User: Which surface does this 64-residue minibinder cover on its target, a DNA polymerase beta domain protein region from the Bacteroidota/Chlorobiota group?

Target: METTQNIANKLSKLKVRLKERYPISSMALFGSYARNEQTDTSDVDIMVEFDGKIGIRFIDLANEIEKALGLKVDLVSKKGIKEQYLNTILSDLIYV

Starting binder: MIDELIKEVKEDKDLAEEARKQLLEILEELKKMGNKEERLKYLKRIFRNFKLYRAIKRFYSKYQ

Computed backbone of the complex, before any changes:
């Protein structure tokens, strides 16, 4: 089981490399890892913002993060979350 | 089955407009892929992403 701190550290380093190829403006953990409630089978829930067009490369991004972490990843765009649910998620976010 | 998922994404009442736009853009690009095996892998992840956007509503609406 990965700790939240270990995942956040890995993502912070990974984000530096990813920003060279993807138009990422922010990246944050949410869900069970952000709340320290993860189990051995928990997905890593990641929210991203983009400052450019991504298109189908969104899928490539998700796959690349999954390979780098060695864990299942759920990637969502912040803009894709309705504002009413985003406010609840914001209290749990760990930006990397 | 891409056309079926496109229809579901277009018709989902709970999906944010930006999520709908993102998903539809990706699905249209996916229809143009020639490699069937790669297309299936991408489709599986897109479907999972669609369910995730819908599940976020259910998860947090329980606490409203």
């Amino acid at each position: 089981m990965e700790t939240t701190q270990n995942i956040a550290n890995k993502l912070s380093k990974l984000k530096v490399r990813l920003k060279e190829r993807y138009p990422i403006s922010s990246m944050a953990l949410f869900g069970s890892y952000a709340r320290n409630e993860q189990t051995d089978t928990s997905d890593v829930d990641i929210m991203v913002e983009f400052d450019g067009k991504i298109g189908i490369r969104f899928i490539d991004l998700a796959n690349e993060i999954e390979k780098a972490l060695g864990l299942k990843v759920d990637l969502v765009s912040k803009k894709g979350i309705k504002e009413q649910y985003l406010n609840t998620i914001l209290s749990d976010l760990i930006y990397v | 089955m891409i056309d079926e998922l496109i229809k579901e994404v277009k018709e989902d009442k709970d999906l944010a407009e930006e999520a709908r736009k993102q998903l539809l853009e990706i699905l249209e690009e996916l229809k143009k892929m020639g490699n069937k095996e790669e297309r299936l892998k991408y489709l599986k992840r897109i479907f999972r992403n669609f369910k995730l956007y819908r599940a976020i509503k259910r998860f947090y609406s329980k606490y409203q």

Reply: It covers a target helix bearing hydrophobic Ile56, Phe58 and Ile59 beside polar Asp60, Asn63 and Glu66, plus the strand around Val76 and the stretch beyond it. All structures here, and all verdicts on binding, are computed rather than measured.

User: Binder Arg45, in helix 3, touches target Ile59 and Ala62, hydrogen-bonds to Asn63 and the Val73 backbone, and forms a salt bridge with Glu66. Does R45M tighten or loosen binding?

Reply: Loosens it, by the prediction. Methionine rests against target Ile59 and Asn63, but the binder shifts, and its Arg48 and Asn49 lose polar links too. Arginine's polar network probably helps anchor this pose.

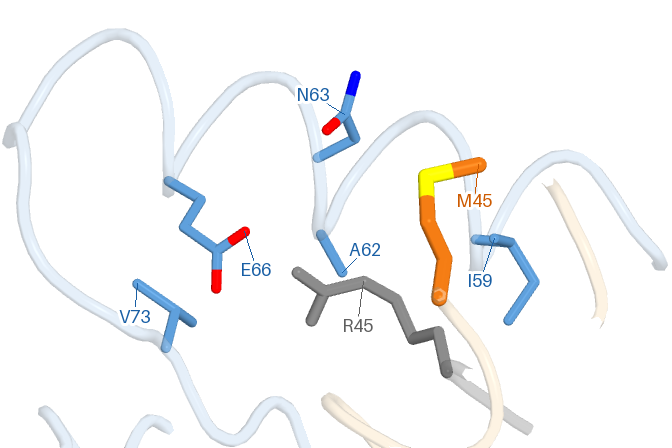
R45M, old side chain gray and new orange, with target Ile59, Ala62, Asn63, Glu66 and Val73 in blue. The close-ups each come from a single predicted structure, whose polar contacts are dashed; only those that persist from model to model count as bonds in the text.

User: Characterise the effect of R45N, at that same arginine.

Reply: Unfavourable: predicted binding suffers. Asparagine keeps the target Ile59 contact and Asn63 hydrogen bond, but seems too short to reach Glu66 or Val73.

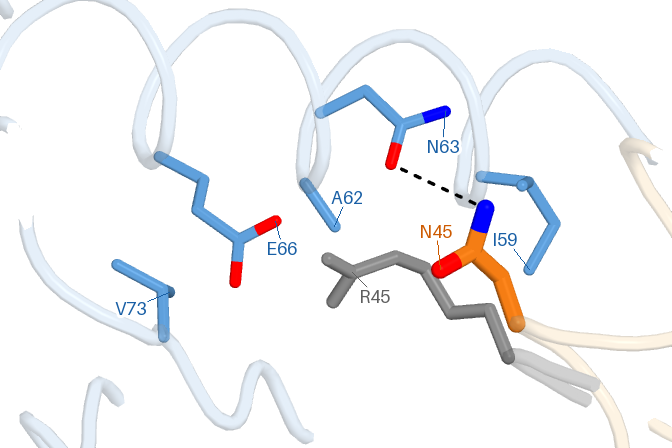
R45N with target Ile59, Ala62, Asn63, Glu66 and Val73.

User: Binder Gln22, in helix 2, lies against target Phe58. Does Q22R help, hurt or do neither?

Reply: It hurts predicted binding badly. No reliable bound arrangement emerges, so there are no new contacts to read. A long, charged side chain may suit this aromatic surface poorly.

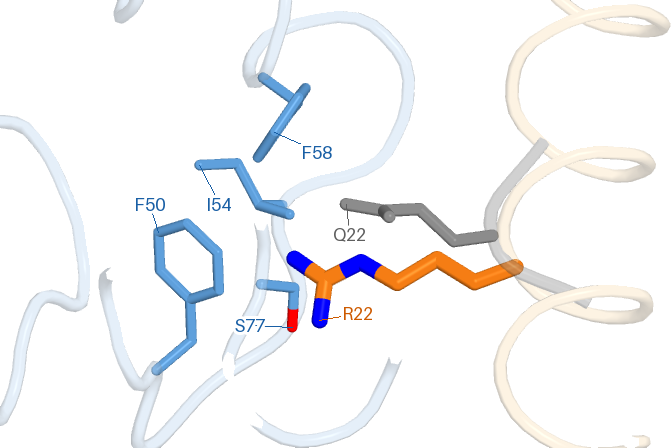
Q22R laid onto the earlier pose, with target Phe50, Ile54, Phe58 and Ser77.

User: Further along helix 2, Glu29 touches target Ile56 and hydrogen-bonds to its backbone. Is binding tighter or looser with E29K?

Reply: Far looser, as modelled, and the binder cannot be placed with confidence. Glutamate can accept a hydrogen bond from a backbone amide at the start of the target helix; lysine cannot, which may explain the loss.

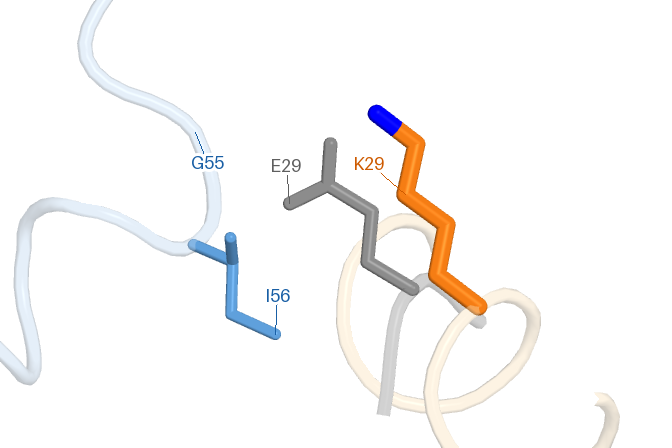
E29K with target Gly55 and Ile56.

User: Binder Glu25, also in helix 2, only grazes target Lys53 and Gly55. What is the effect of E25P?

Reply: Strongly unfavourable in the prediction, with no dependable docking. Proline lacks the amide hydrogen a helix needs, so it probably distorts the segment carrying binder Ile26 and Glu29.

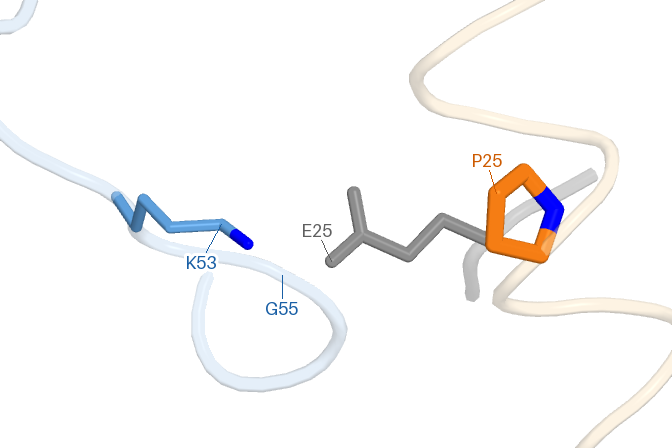
E25P with target Lys53 and Gly55.

User: Rate L30F/R45F/L52N. Besides Arg45 and its polar network, this replaces helix 2's Leu30, against target Ile56, and loop residue Leu52, against target Asp74 and Val76.

Reply: It greatly hurts computed binding, leaving no trustworthy complex. The aromatic rings may crowd the interface while arginine's links disappear, but no single replacement can be blamed.

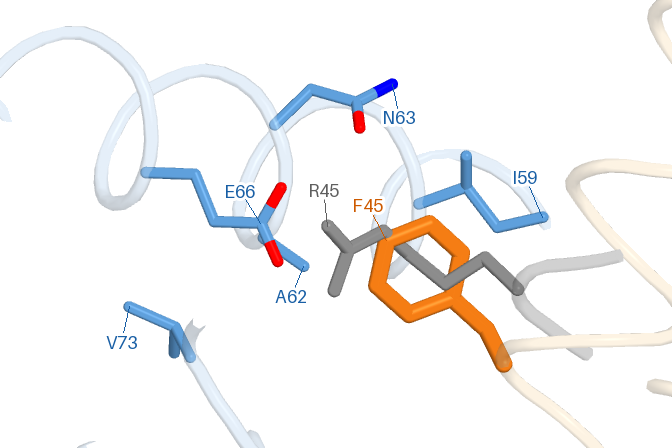
R45F with target Ile59, Ala62, Asn63, Glu66 and Val73.

User: Lys13, in a binder loop, brushes target Lys82. Does K13Y tighten or loosen binding?

Reply: Seemingly neither, in the model. Tyrosine is just as peripheral, and a new contact between binder Arg48 and target Lys72 brings no evident benefit.

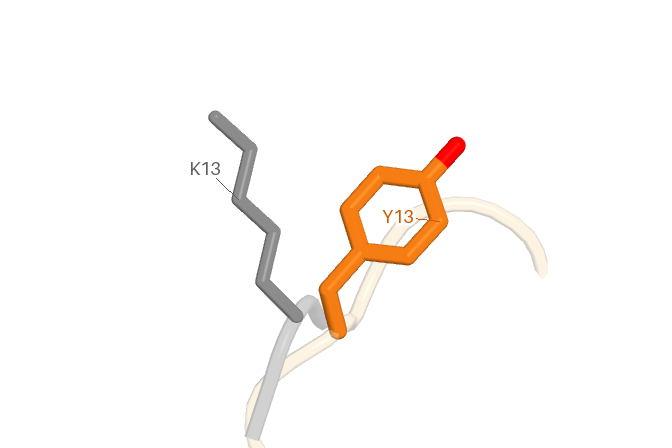
K13Y, with no target residue near enough to draw.

User: Binder Ile46, in helix 3, sits against target Ile59. Characterise I46M.

Reply: Unfavourable: modelled binding weakens. Methionine scarcely reaches Ile59, suggesting that the stiffer, branched isoleucine fills this spot better. The starting design remains the running best.

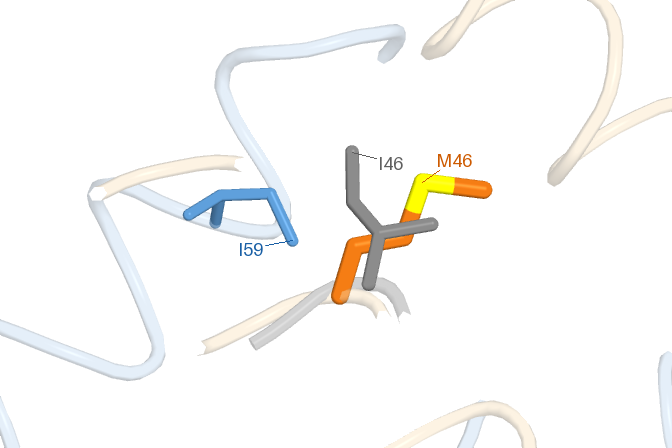
I46M with target Ile59.

User: Rate A19Q/N49I/L52H. Binder Ala19, in helix 2, touches target Gly80; Asn49, in helix 3, hydrogen-bonds to the target's Leu75 backbone; and Leu52 covers target Asp74 and Val76.

Reply: It helps predicted binding and becomes the running best. Gln19 adds a hydrogen bond to the target's Gly80 backbone, Ile49 settles against target Ile59 and Ala62, and His52 only skims target Asp74. The pose shifts: binder Phe50 meets target Phe58 and binder Lys51 pairs with target Asp43, while Arg45 loses its contact with target Ala62 and its polar bonds to Asn63 and Glu66. More hydrophobic coverage of the target helix plausibly outweighs those losses, though the credit cannot be divided among the replacements.

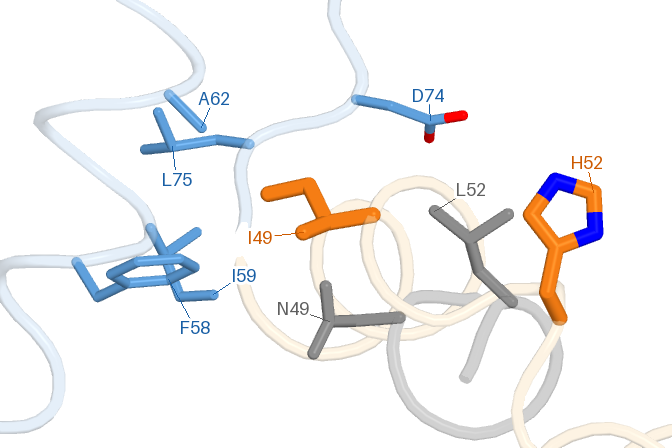
N49I and L52H, the old binder laid onto the new pose, with target Phe58, Ile59, Ala62, Asp74 and Leu75.

User: Binder Gln22 now only grazes target Phe58 and Ser77. With Q22L, is binding tightened or loosened?

Reply: Tightened, by the look of the model, and this variant is carried forward. Leucine nestles against Phe58, although binder Gln19 loses its hydrogen bond. A nonpolar side chain probably suits the ring better than glutamine or the earlier arginine.

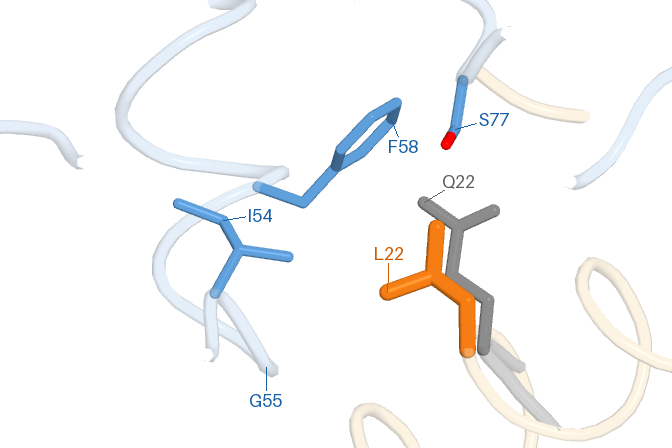
Q22L with target Ile54, Gly55, Phe58 and Ser77.

User: Met33, in a binder loop, has marginal contact with target Ile56. Characterise M33K.

Reply: Neutral: predicted binding is about the same. Lysine also just brushes Ile56, and its charge can presumably stay in water.

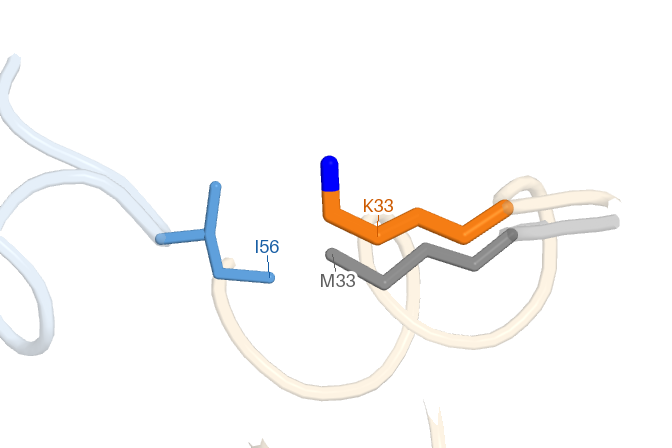
M33K with target Ile56.

User: In the running best, Arg45 simply leans on target Ile59 and Asn63. Rate R45N here.

Reply: It helps, according to the prediction, giving a new running best. Asparagine keeps only the Ile59 contact, so contacts alone don't explain the gain. The same replacement was harmful when arginine held a polar network; with that network already gone, a long, flexible, charged side chain may cost more than it contributes.

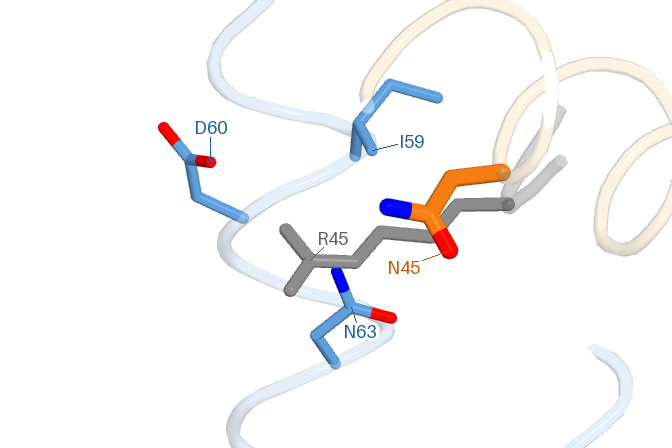
R45N with target Ile59, Asp60 and Asn63.

User: Binder loop residue Leu15 hardly reaches target Lys82. Does L15Q tighten or loosen binding?

Reply: Loosens it, as computed. Glutamine hardly reaches Lys82 either, while binder Glu25 and Ile26 gain contacts with target Gly55 and Phe58, respectively. The interface offers no clear explanation; leucine may support the binder's own fold.

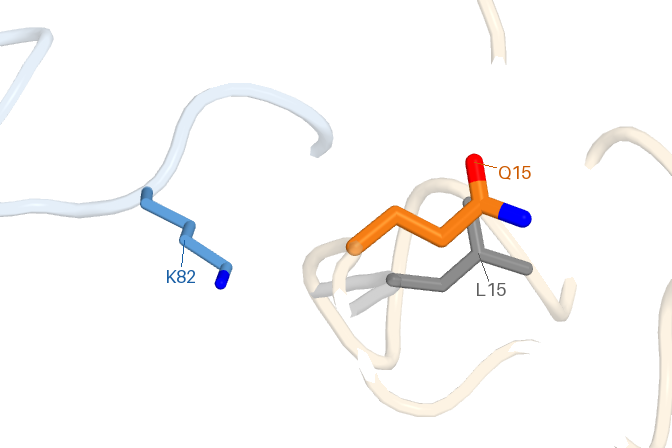
L15Q with target Lys82.

User: Binder Ile26, in helix 2, rests on target Gly55 and Ile56. What does I26L do?

Reply: It is unfavourable for predicted binding. Leucine keeps both contacts, but binder Leu30 loses its hold on target Ile56. Moving the side chain's branch point may disturb the neighbouring packing.

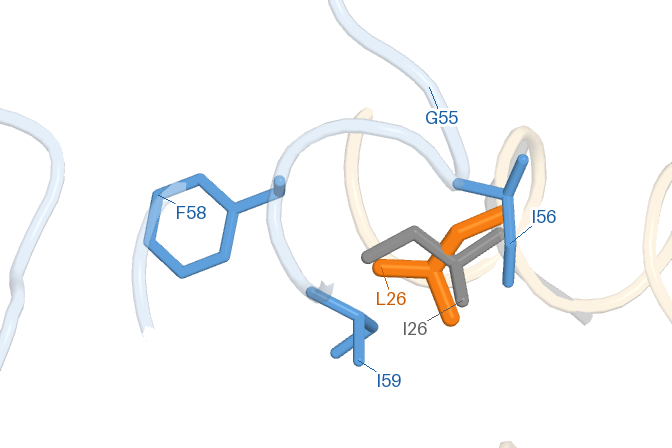
I26L with target Gly55, Ile56, Phe58 and Ile59.

User: Binder Glu25 still skims target Lys53 and Gly55. Rate E25Q.

Reply: Neutral, in the model. Glutamine skims only Gly55. The charge looks dispensable, which fits the idea that proline's problem here lies in the backbone.

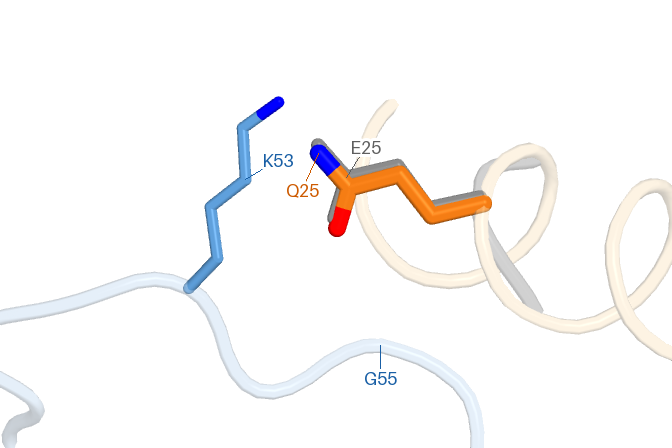
E25Q with target Lys53 and Gly55.

User: Binder Met33 now sits more fully against target Ile56. Is binding tighter or looser with M33K in this setting?

Reply: Apparently neither, by the prediction. Lysine makes only glancing contact with Ile56, so methionine's packing at this edge probably adds little. The running best keeps Met33.

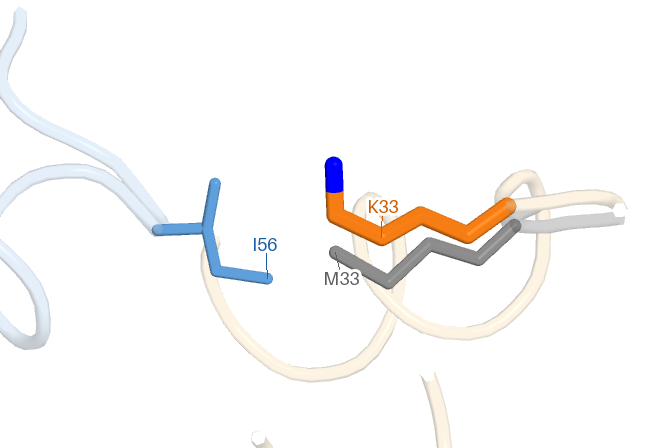
M33K with target Ile56.

User: Characterise K13D/L15H/L30M. Binder Lys13 and Leu15 graze target Lys82, and Leu30 lies against target Ile56.

Reply: Very unfavourable: predicted binding falls sharply. Asp13 has no stable target contact, His15 still grazes Lys82, and Met30 scarcely meets Ile56. Binder Ile46 also loses target Ile59. New contacts, including a salt bridge from binder Glu25 to target Lys53, don't compensate. Weaker hydrophobic packing is a plausible cause, though the loop replacements may contribute.

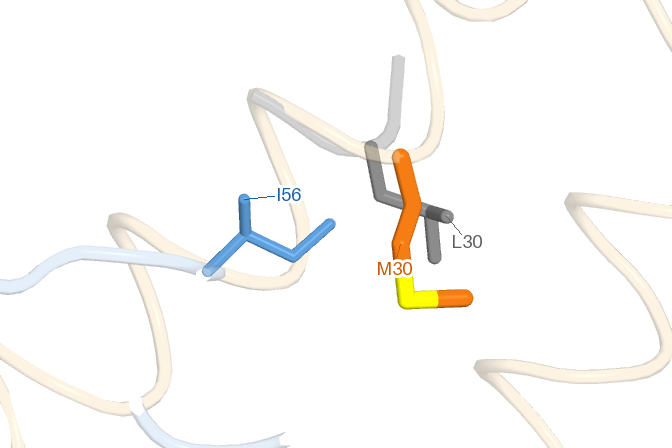
L30M with target Ile56.

User: Rate E18Q/L30V/I49K. Binder Glu18, in helix 2, touches target Lys79, Leu30 meets target Ile56, and Ile49 covers target Ile59 and Ala62.

Reply: It hurts modelled binding severely. Gln18 keeps its contact, but the shorter Val30 nearly loses Ile56. Lys49 retains isoleucine's partners and adds a hydrogen bond to target Asn63 and a salt bridge to Glu66, while binder Lys51 loses its bridge to target Asp43. New polar links seemingly fail to repay the losses, but the replacements' separate effects are unknown.

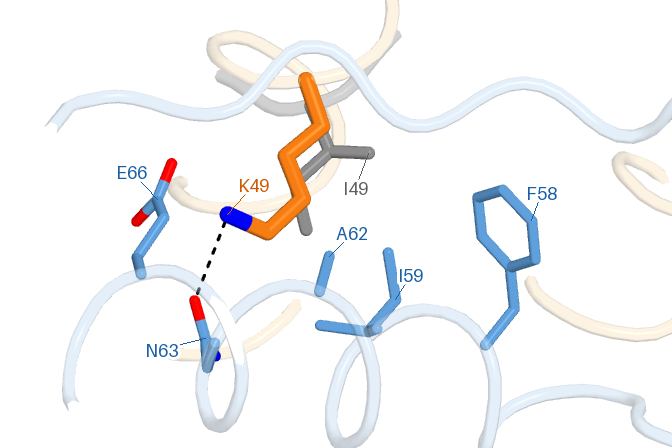
I49K with target Phe58, Ile59, Ala62, Asn63 and Glu66.

User: Binder Glu29 and Leu30 both touch target Ile56, with Glu29 bonding to its backbone, and loop residue Tyr53 brushes target Val76. Does E29D/L30H/Y53H tighten or loosen binding?

Reply: Loosens it, going by the prediction. Asp29 and His30 preserve the Ile56 contacts, hydrogen bond included, while His53 has no steady partner. Binder Phe50 loses target Ile59 and Ala16 loses target Gly80, though Glu25 and Ile26 gain contacts. Polar histidine may cover target Ile56 less well than leucine, but this variant doesn't isolate that.

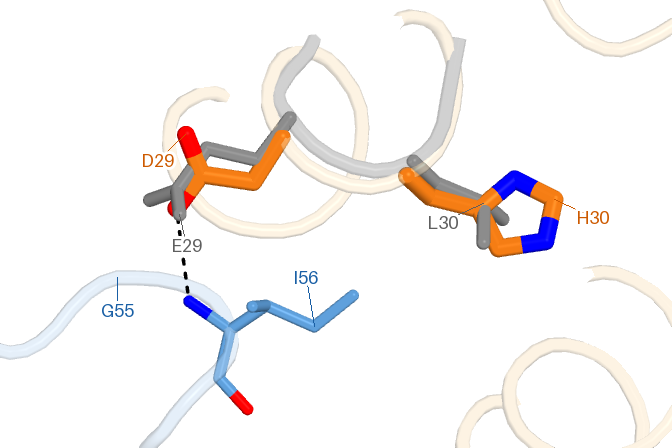
E29D and L30H with target Gly55 and Ile56.

User: Which design is best overall?

Reply: The one carrying A19Q/Q22L/R45N/N49I/L52H. It is predicted to bind far better than the start, with a confidently modelled interface.

Final binder: MIDELIKEVKEDKDLAEEQRKLLLEILEELKKMGNKEERLKYLKNIFRIFKHYRAIKRFYSKYQ

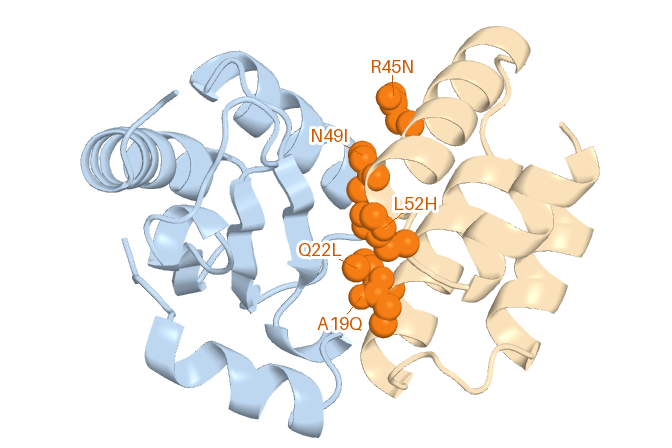
The whole final complex, target pale blue and binder pale orange, with side chains that differ from the start as orange spheres.

User: So what does this target want from a binder?

Reply: The predictions favour closely fitted hydrophobic coverage of its helix. Binder Leu22 and Phe50 meet target Phe58; Ile26, Leu30 and Tyr42 surround target Ile56; and Tyr42, Ile46, Ile49 and Phe50 cover target Ile59. Shape matters, since isoleucine is preferred to leucine at binder position 26 and to methionine at 46. The case for Leu30 and Ile49 rests only on combined replacements.

Around that core, the favoured design keeps Glu29 as a hydrogen-bond acceptor for the target's Ile56 backbone. Its Tyr42 bonds to target Asp60, and its positive Arg48 and Lys51 pair with target Glu66 and Asp43, respectively. Binder position 45 depends on the pose: arginine is favoured while it reaches polar partners, and asparagine after the shift.

The predictions tolerate K13Y, E25Q and M33K at the rim, yet disfavour L15Q, so light contact doesn't make a position free to change. They argue against arginine at binder position 22, lysine at 29, proline within helix 2, and giving up hydrophobic packing in exchange for extra salt bridges.